# Minibinder design against a Hyphomicrobiales helix-turn-helix protein

The target is a helix-turn-helix protein from Hyphomicrobiales.

Target sequence: MPKSLYTERHKAIAAMIAKTRRDNGFTQVHVAESMGGGWSQPIIASIERGGRRLDLVELIKLADIIQLDLHELIDHLRTIPDE

Starting binder sequence: SEELIQRLEEEMIRLFEEARRRSRELYERVSRVFEEYVQDAEESGDPAAIIAALREAIREIRRLLA

A model of the two together, with the target as the first chain:
Amino acid sequence: MPKSLYTERHKAIAAMIAKTRRDNGFTQVHVAESMGGGWSQPIIASIERGGRRLDLVELIKLADIIQLDLHELIDHLRTIPDE
Amino acid sequence: SEELIQRLEEEMIRLFEEARRRSRELYERVSRVFEEYVQDAEESGDPAAIIAALREAIREIRRLLA
């Protein structure tokens, strides 16, 4: 079975990013600017929709910007079955 | 379809890059169009609404960049 961008774990990452950003009052524009060159609002939007992958280094930086606790994220993902 | 959404998002990304090269003010105007047209549709999760919103936003942004 091929790995998919839209697995339940990928969807959970996207949803937690979107919720944390909104709850903490950050805009997608601010997050994109903080990520640096090559990032833009539609890229953040795609990530939050679950349509774009993040590597680990990118995820760590994004989580720091929006104040997402990676420990909590990982704990949540471990409750979701991996195929 | 997710493929169509991806293609429209890629075009949107290209438009943002063009706006950034031209000026900070134009980039901010493009960002407001994206928020106005696309944000609610994306929060809805409805692929058809997302596609329609992206198409309308692209049209408006192209007009601004013309």

All structures and effects on binding described here are computed predictions, plausible but not measured.

## The contacts around target Arg49 and Pro42

The first mutant changes binder isoleucine 5 to tyrosine, in helix 1, where the isoleucine rests against target Arg49. Under this substitution, predicted affinity moves sharply downward, and the starting design remains the parent sequence, the best design so far and the basis of the next mutant. Tyr5 still lies against Arg49 and adds a hydrogen bond to it, so the contacts do not explain the loss.

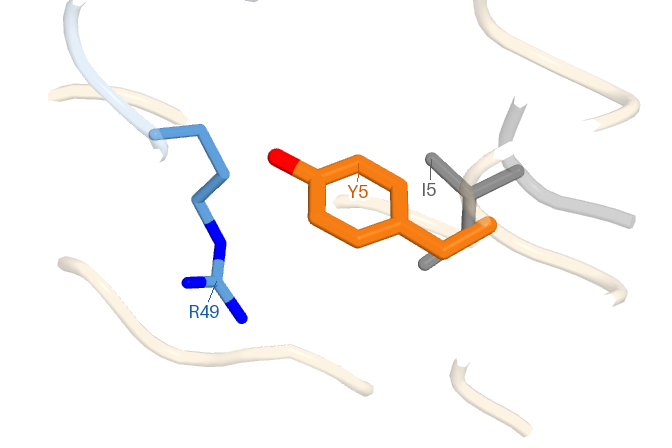
Isoleucine 5 to tyrosine beside target Arg49, with the old side chain in gray, the new one in orange and the target in blue. Only one of the repeated predictions is pictured each time, with dashes for its possible hydrogen bonds; the discussion ignores those that don't recur across predictions.

Farther along helix 1, changing phenylalanine 16 to isoleucine replaces a ring that covers target Ser40, Gln41 and Pro42. As far as predicted binding goes, the substitution is strongly detrimental, and it is dropped. The mutant cannot be placed on the target with confidence. A smaller, branched side chain probably cannot reproduce the broad face that the ring offers to the proline and its neighbors.

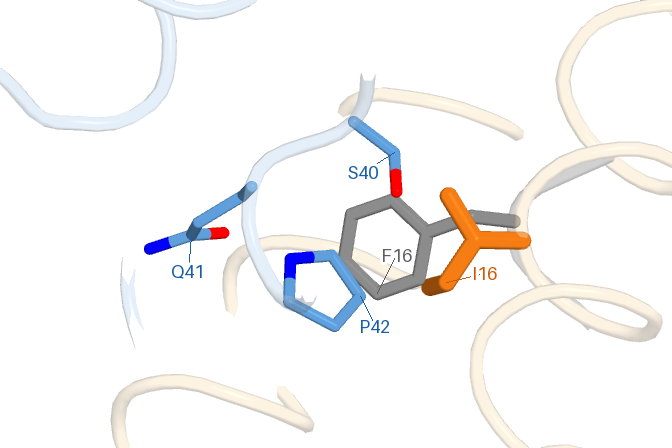
Phenylalanine 16 to isoleucine, with target Ser40, Gln41 and Pro42.

In binder helix 2, glutamate 42 to aspartate shortens a side chain that only grazes target Ala45. Introduced into the parent sequence, it produces essentially no net change in modelled binding, and Glu42 stays. Asp42 forms a salt bridge with target Arg49, while binder Ile5 loses its packing against that arginine. The two effects may cancel.

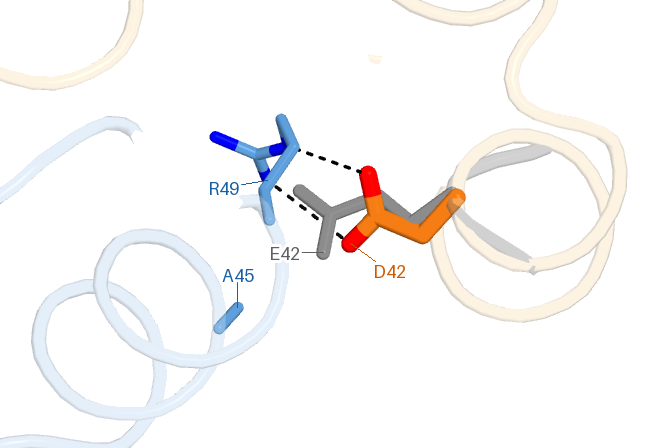
Glutamate 42 to aspartate, with target Ala45 and Arg49.

Also in helix 2, phenylalanine 34 to glutamine replaces a ring seated against target Gln41, Pro42 and Ala45. Computed affinity falls steeply under this substitution, so Phe34 is retained. No reliable bound arrangement emerges. The proline and alanine present a nonpolar surface, which a flexible, polar amide is likely to cover poorly.

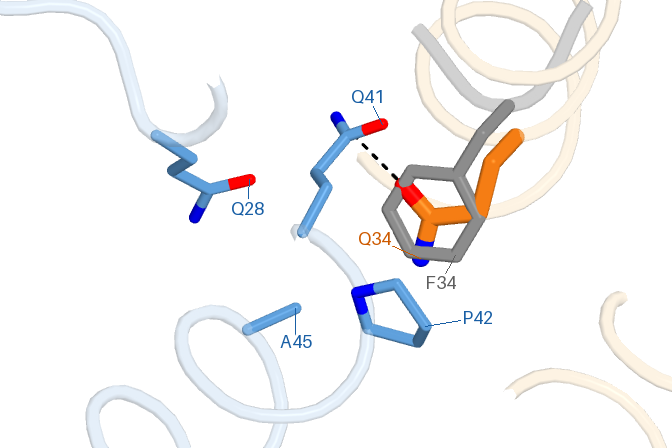
Phenylalanine 34 to glutamine, with target Gln28, Gln41, Pro42 and Ala45.

## The target's Trp39 loop and neighboring Gln41

Binder Arg20, in helix 1, hydrogen-bonds to the backbone of target Trp39. For binding, changing arginine 20 to leucine is predicted to be highly detrimental, and the parent sequence stands. The mutant's position on the target is uncertain. Leucine has no side-chain hydrogen-bond donor, so losing the link to the loop is a plausible cause.

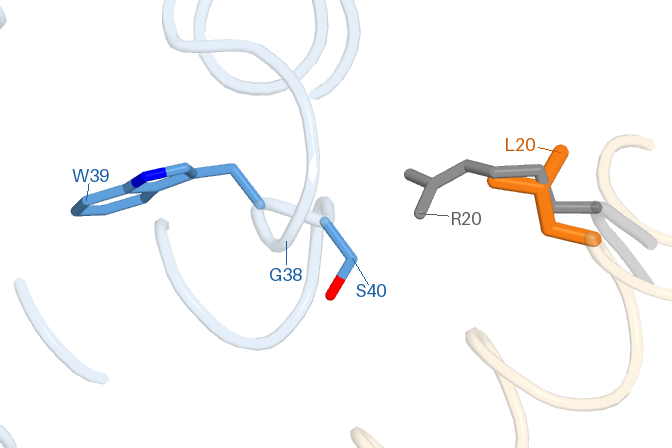
Arginine 20 to leucine, with target Gly38, Trp39 and Ser40.

The next mutant combines glutamate 35 to tryptophan in helix 2 with isoleucine 50 to arginine in helix 3. Glu35 brushes target Val29 and Gln41, and Ile50 is only just in reach of target Arg49. Introduced together, the substitutions produce a large loss in predicted binding, and neither is kept. There is no dependable complex to inspect. The tryptophan may crowd the interface, or the new arginine may repel Arg49, but their effects cannot be separated.

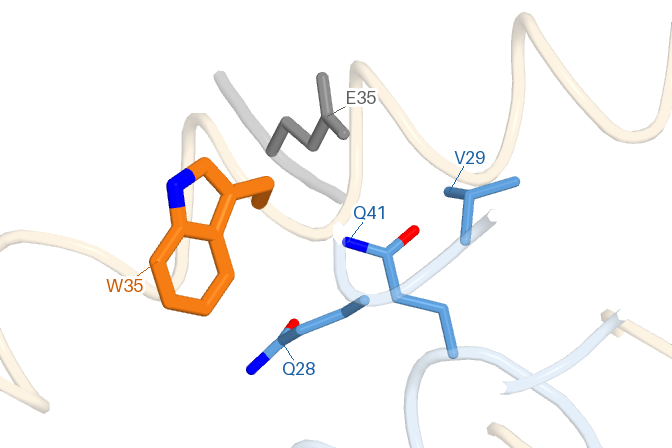
Glutamate 35 to tryptophan, with target Gln28, Val29 and Gln41.

Glutamate 35 to lysine, made alone, reverses the binder's charge beside target Val29 and Gln41. Under this substitution, expected affinity moves far downward, and the parent sequence is unchanged. Lys35 makes only glancing contact with Gln41. Such a small change in contacts does not account for the result, though a long, positive side chain may be hard to accommodate here.

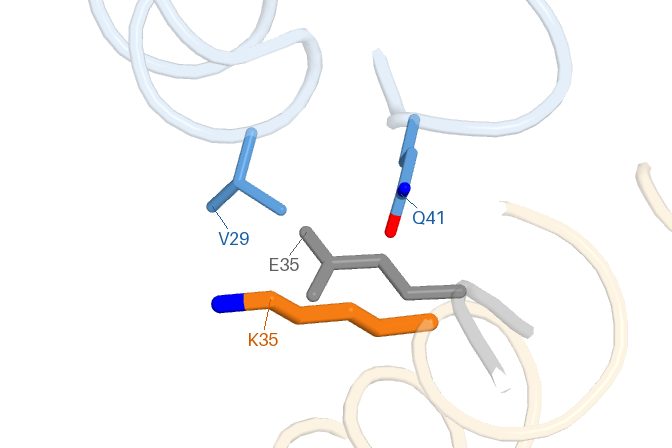
Glutamate 35 to lysine, with target Val29 and Gln41.

Arginine 20 to histidine puts a different polar group in place of the binder's link to the target Trp39 backbone. As far as modelled binding goes, this is severely detrimental, and Arg20 stays. The mutant has no trustworthy placement. Histidine can donate a hydrogen bond but is shorter than arginine and mostly uncharged. Taken with the leucine result, this suggests that the position needs reach, positive charge or both.

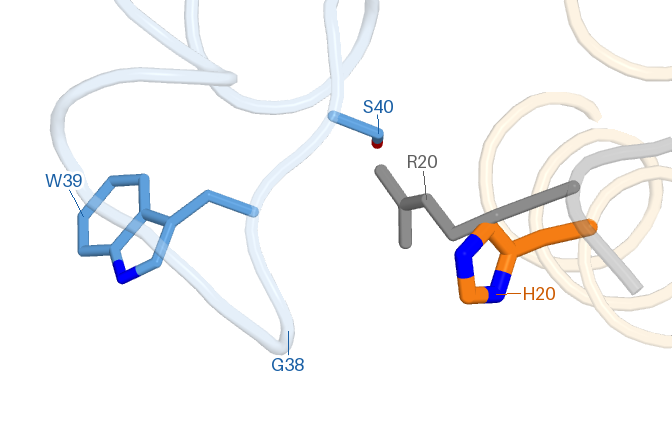
Arginine 20 to histidine, with target Gly38, Trp39 and Ser40.

Another mutant pairs phenylalanine 16 to methionine with glutamate 35 to valine, replacing both the ring over target Ser40, Gln41 and Pro42 and the acid that skims target Val29 and Gln41. In the parent sequence, the pair produces a heavy loss in computed binding and is discarded. The bound geometry is too uncertain to assign contacts. Removal of the ring would fit the earlier result with isoleucine 16, although the valine may also contribute.

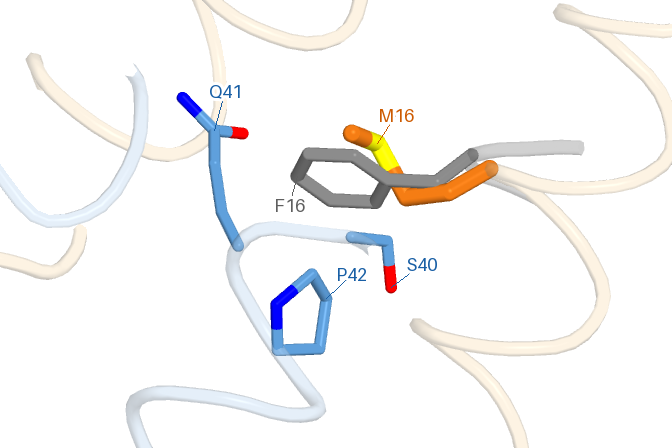
Phenylalanine 16 to methionine, with target Ser40, Gln41 and Pro42.

Glutamate 35 to serine puts a small, neutral side chain where the binder lightly meets target Val29 and Gln41. Under this substitution, predicted affinity moves upward, and Ser35 enters the parent sequence. The serine hydrogen-bonds to Gln41. Its short side chain appears to hold a polar group at a useful distance, whereas the longer, charged glutamate and lysine make no such bond.

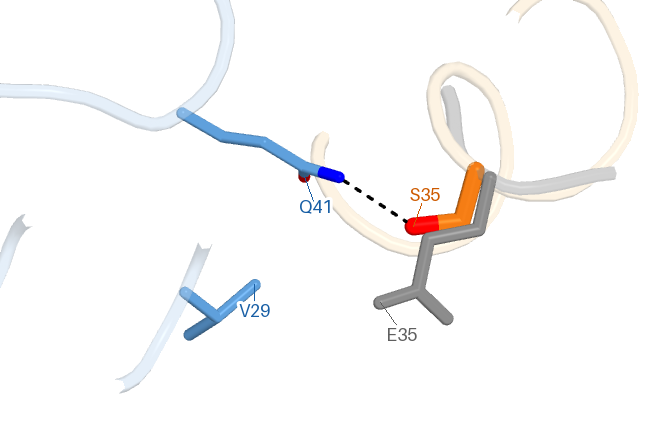
Glutamate 35 to serine, with target Val29 and Gln41.

## Binder helix 1 over target Pro42

Methionine 12 to glutamate introduces a charge where the binder lies against target Pro42. Its predicted effect on binding is strongly detrimental, so Met12 is kept. Glu12 scarcely reaches the proline, while binder Glu42 gains a salt bridge with target Arg49. That pairing seems unable to repay the lost nonpolar packing and the likely cost of drawing a carboxylate partly out of water.

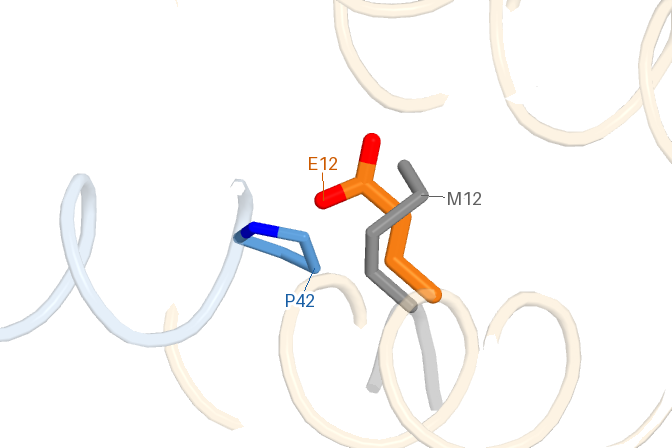
Methionine 12 to glutamate, with target Pro42.

Isoleucine 5 to glutamine and methionine 12 to leucine together alter the side chains resting on target Arg49 and Pro42, respectively. Introduced into the parent sequence, they produce a loss in expected binding and are not carried forward. Leu12 still sits against Pro42, but Gln5 only brushes target Tyr6 and Arg49. Binder Glu9 switches its salt bridge from target Arg49 to Arg52, and binder Glu42 pairs with Arg49. Weaker packing at position 5 could be responsible, but neither substitution is tested alone.

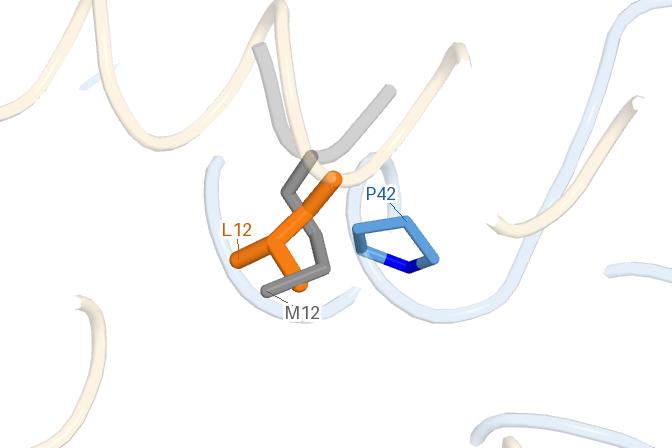
Methionine 12 to leucine, with target Pro42.

## Binder helix 2 near target Val29

The next mutant changes valine 30 to alanine and serine 31 to glutamine. Binder Val30 has no consistent target contact, and Ser31 only skims target Val29 and Gln41. Under the pair, modelled affinity rises, and both join Ser35 in the parent sequence. Gln31 packs against Val29, Ala30 still has no steady partner, and binder Phe16 loses its packing against Gln41. The longer side chain at 31 is a plausible source of the gain, but a contribution from the alanine cannot be excluded.

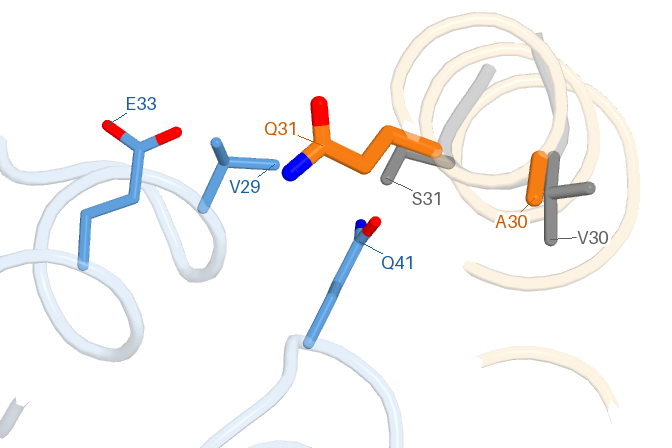
Serine 31 to glutamine and valine 30 to alanine, with target Val29, Glu33 and Gln41.

Glutamine 31 to asparagine shortens the binder amide that now rests on target Val29. As far as predicted binding goes, the substitution is about neutral, and Gln31 stays. Asn31 maintains the Val29 contact, and binder Tyr27 settles against target Ser40. The site apparently accepts either length of amide.

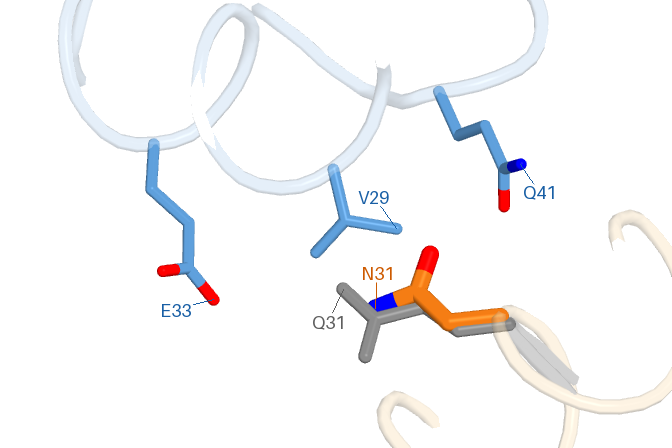
Glutamine 31 to asparagine, with target Val29, Glu33 and Gln41.

Glutamate 36 to lysine reverses the charge of a helix 2 residue with no persistent target contact. Placed in the parent sequence, it produces no appreciable change in computed binding and is not adopted. Lys36 likewise finds no lasting partner, which probably explains why the same reversal is tolerated here and costly at neighboring position 35.

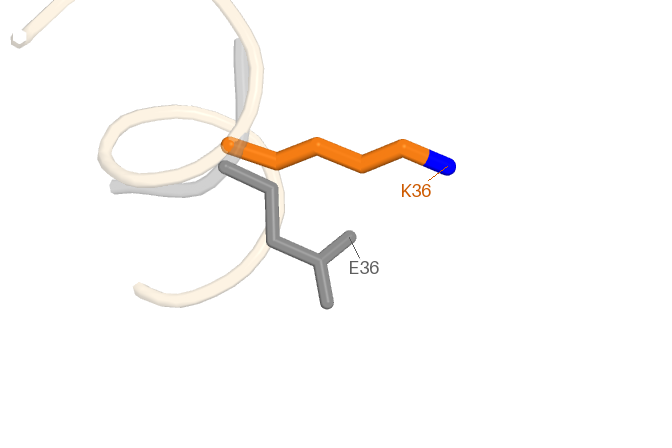
Glutamate 36 to lysine, with no target residue close enough to be drawn.

## The surface around target Gly51 and Arg49

In binder helix 1, glutamine 6 to glutamate is combined with phenylalanine 16 to leucine. Gln6 hydrogen-bonds to the backbone of target Gly51, and Phe16 covers target Ser40 and Pro42. Under these substitutions, predicted affinity drops sharply, and neither is retained. Glu6 bonds to target Tyr6 instead, and Leu16 keeps only the Pro42 contact. Elsewhere, binder Glu2 loses its salt bridge with target Arg49, and binder Gln31 gains packing against target Gln41. Either substitution could be costly: a carboxylate cannot donate a hydrogen bond to a backbone carbonyl, and leucine covers less surface than the ring.

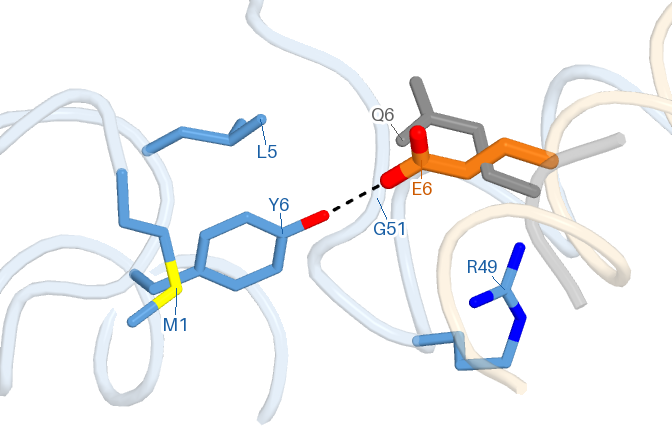
Glutamine 6 to glutamate, with target residues including Tyr6, Arg49 and Gly51.

Glutamate 42 to methionine removes a helix 2 charge that, in this parent sequence, makes only marginal contact with target Gln28 and Ala45. For binding the target, the substitution is predicted to be beneficial, and it is kept. Met42 lies against target Ala45 and Arg49. A flexible, nonpolar side chain probably suits the alanine's methyl group and the arginine's hydrocarbon stem better than either acid does, even when aspartate forms a salt bridge.

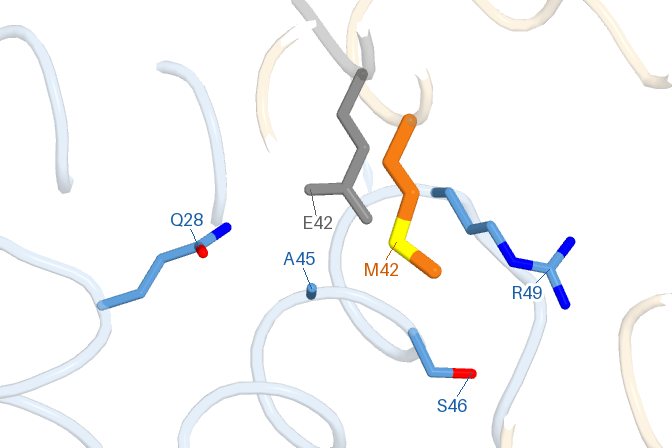
Glutamate 42 to methionine, with target Gln28, Ala45, Ser46 and Arg49.

## The interface as a whole

The best design overall carries valine 30 to alanine, serine 31 to glutamine, glutamate 35 to serine and glutamate 42 to methionine, all in helix 2. It is predicted to bind far better than the starting design, and its interface is modelled with confidence.

Final binder sequence: SEELIQRLEEEMIRLFEEARRRSRELYERAQRVFSEYVQDAMESGDPAAIIAALREAIREIRRLLA

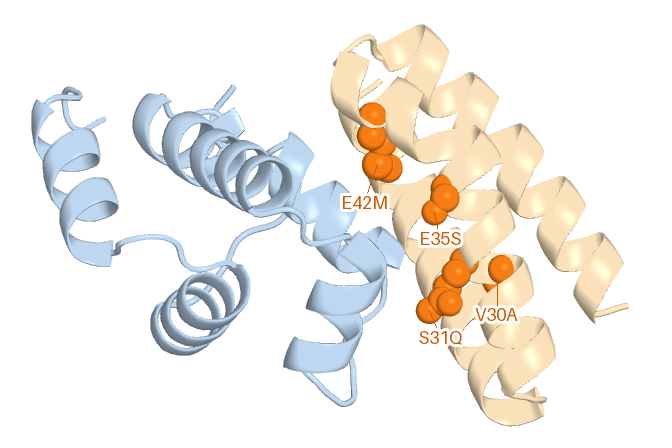
The whole final complex, with the target in pale blue, the binder in pale orange and the side chains that differ from the start as orange spheres.

The predictions favor a nonpolar cluster around target Pro42, supplied by binder Met12, Ile13, Phe16 and Phe34. Ile13, which also meets target Ile43, is never varied. Every mutant lacking either phenylalanine fares much worse, which argues for aromatic rings at 16 and 34.

Around this cluster, they favor well-placed polar groups on the binder: a long donor at 20 for the target Trp39 backbone, a small hydroxyl at 35 for target Gln41, and probably an amide at 6 for the target Gly51 backbone. Either glutamine or asparagine serves at 31 against target Val29, and methionine is preferred to an acid at 42.

Other contacts in the final model remain untested by substitution. Binder Glu2 and Glu9 form salt bridges with target Arg49 and also meet target Tyr6 and Ser46, respectively. Binder Arg24 pairs with target Glu33, and binder Gln39 rests against target Gln28.

The predictions disfavor glutamate at binder position 12, leucine or histidine at 20, and lysine at 35. They also disfavor tyrosine at 5, even though Ile5 is not among the final model's main contacts. A new hydrogen bond or salt bridge does not by itself signal better predicted binding. The favored designs preserve the Pro42 cluster and the backbone hydrogen bonds while turning the marginal contacts of helix 2 into close ones.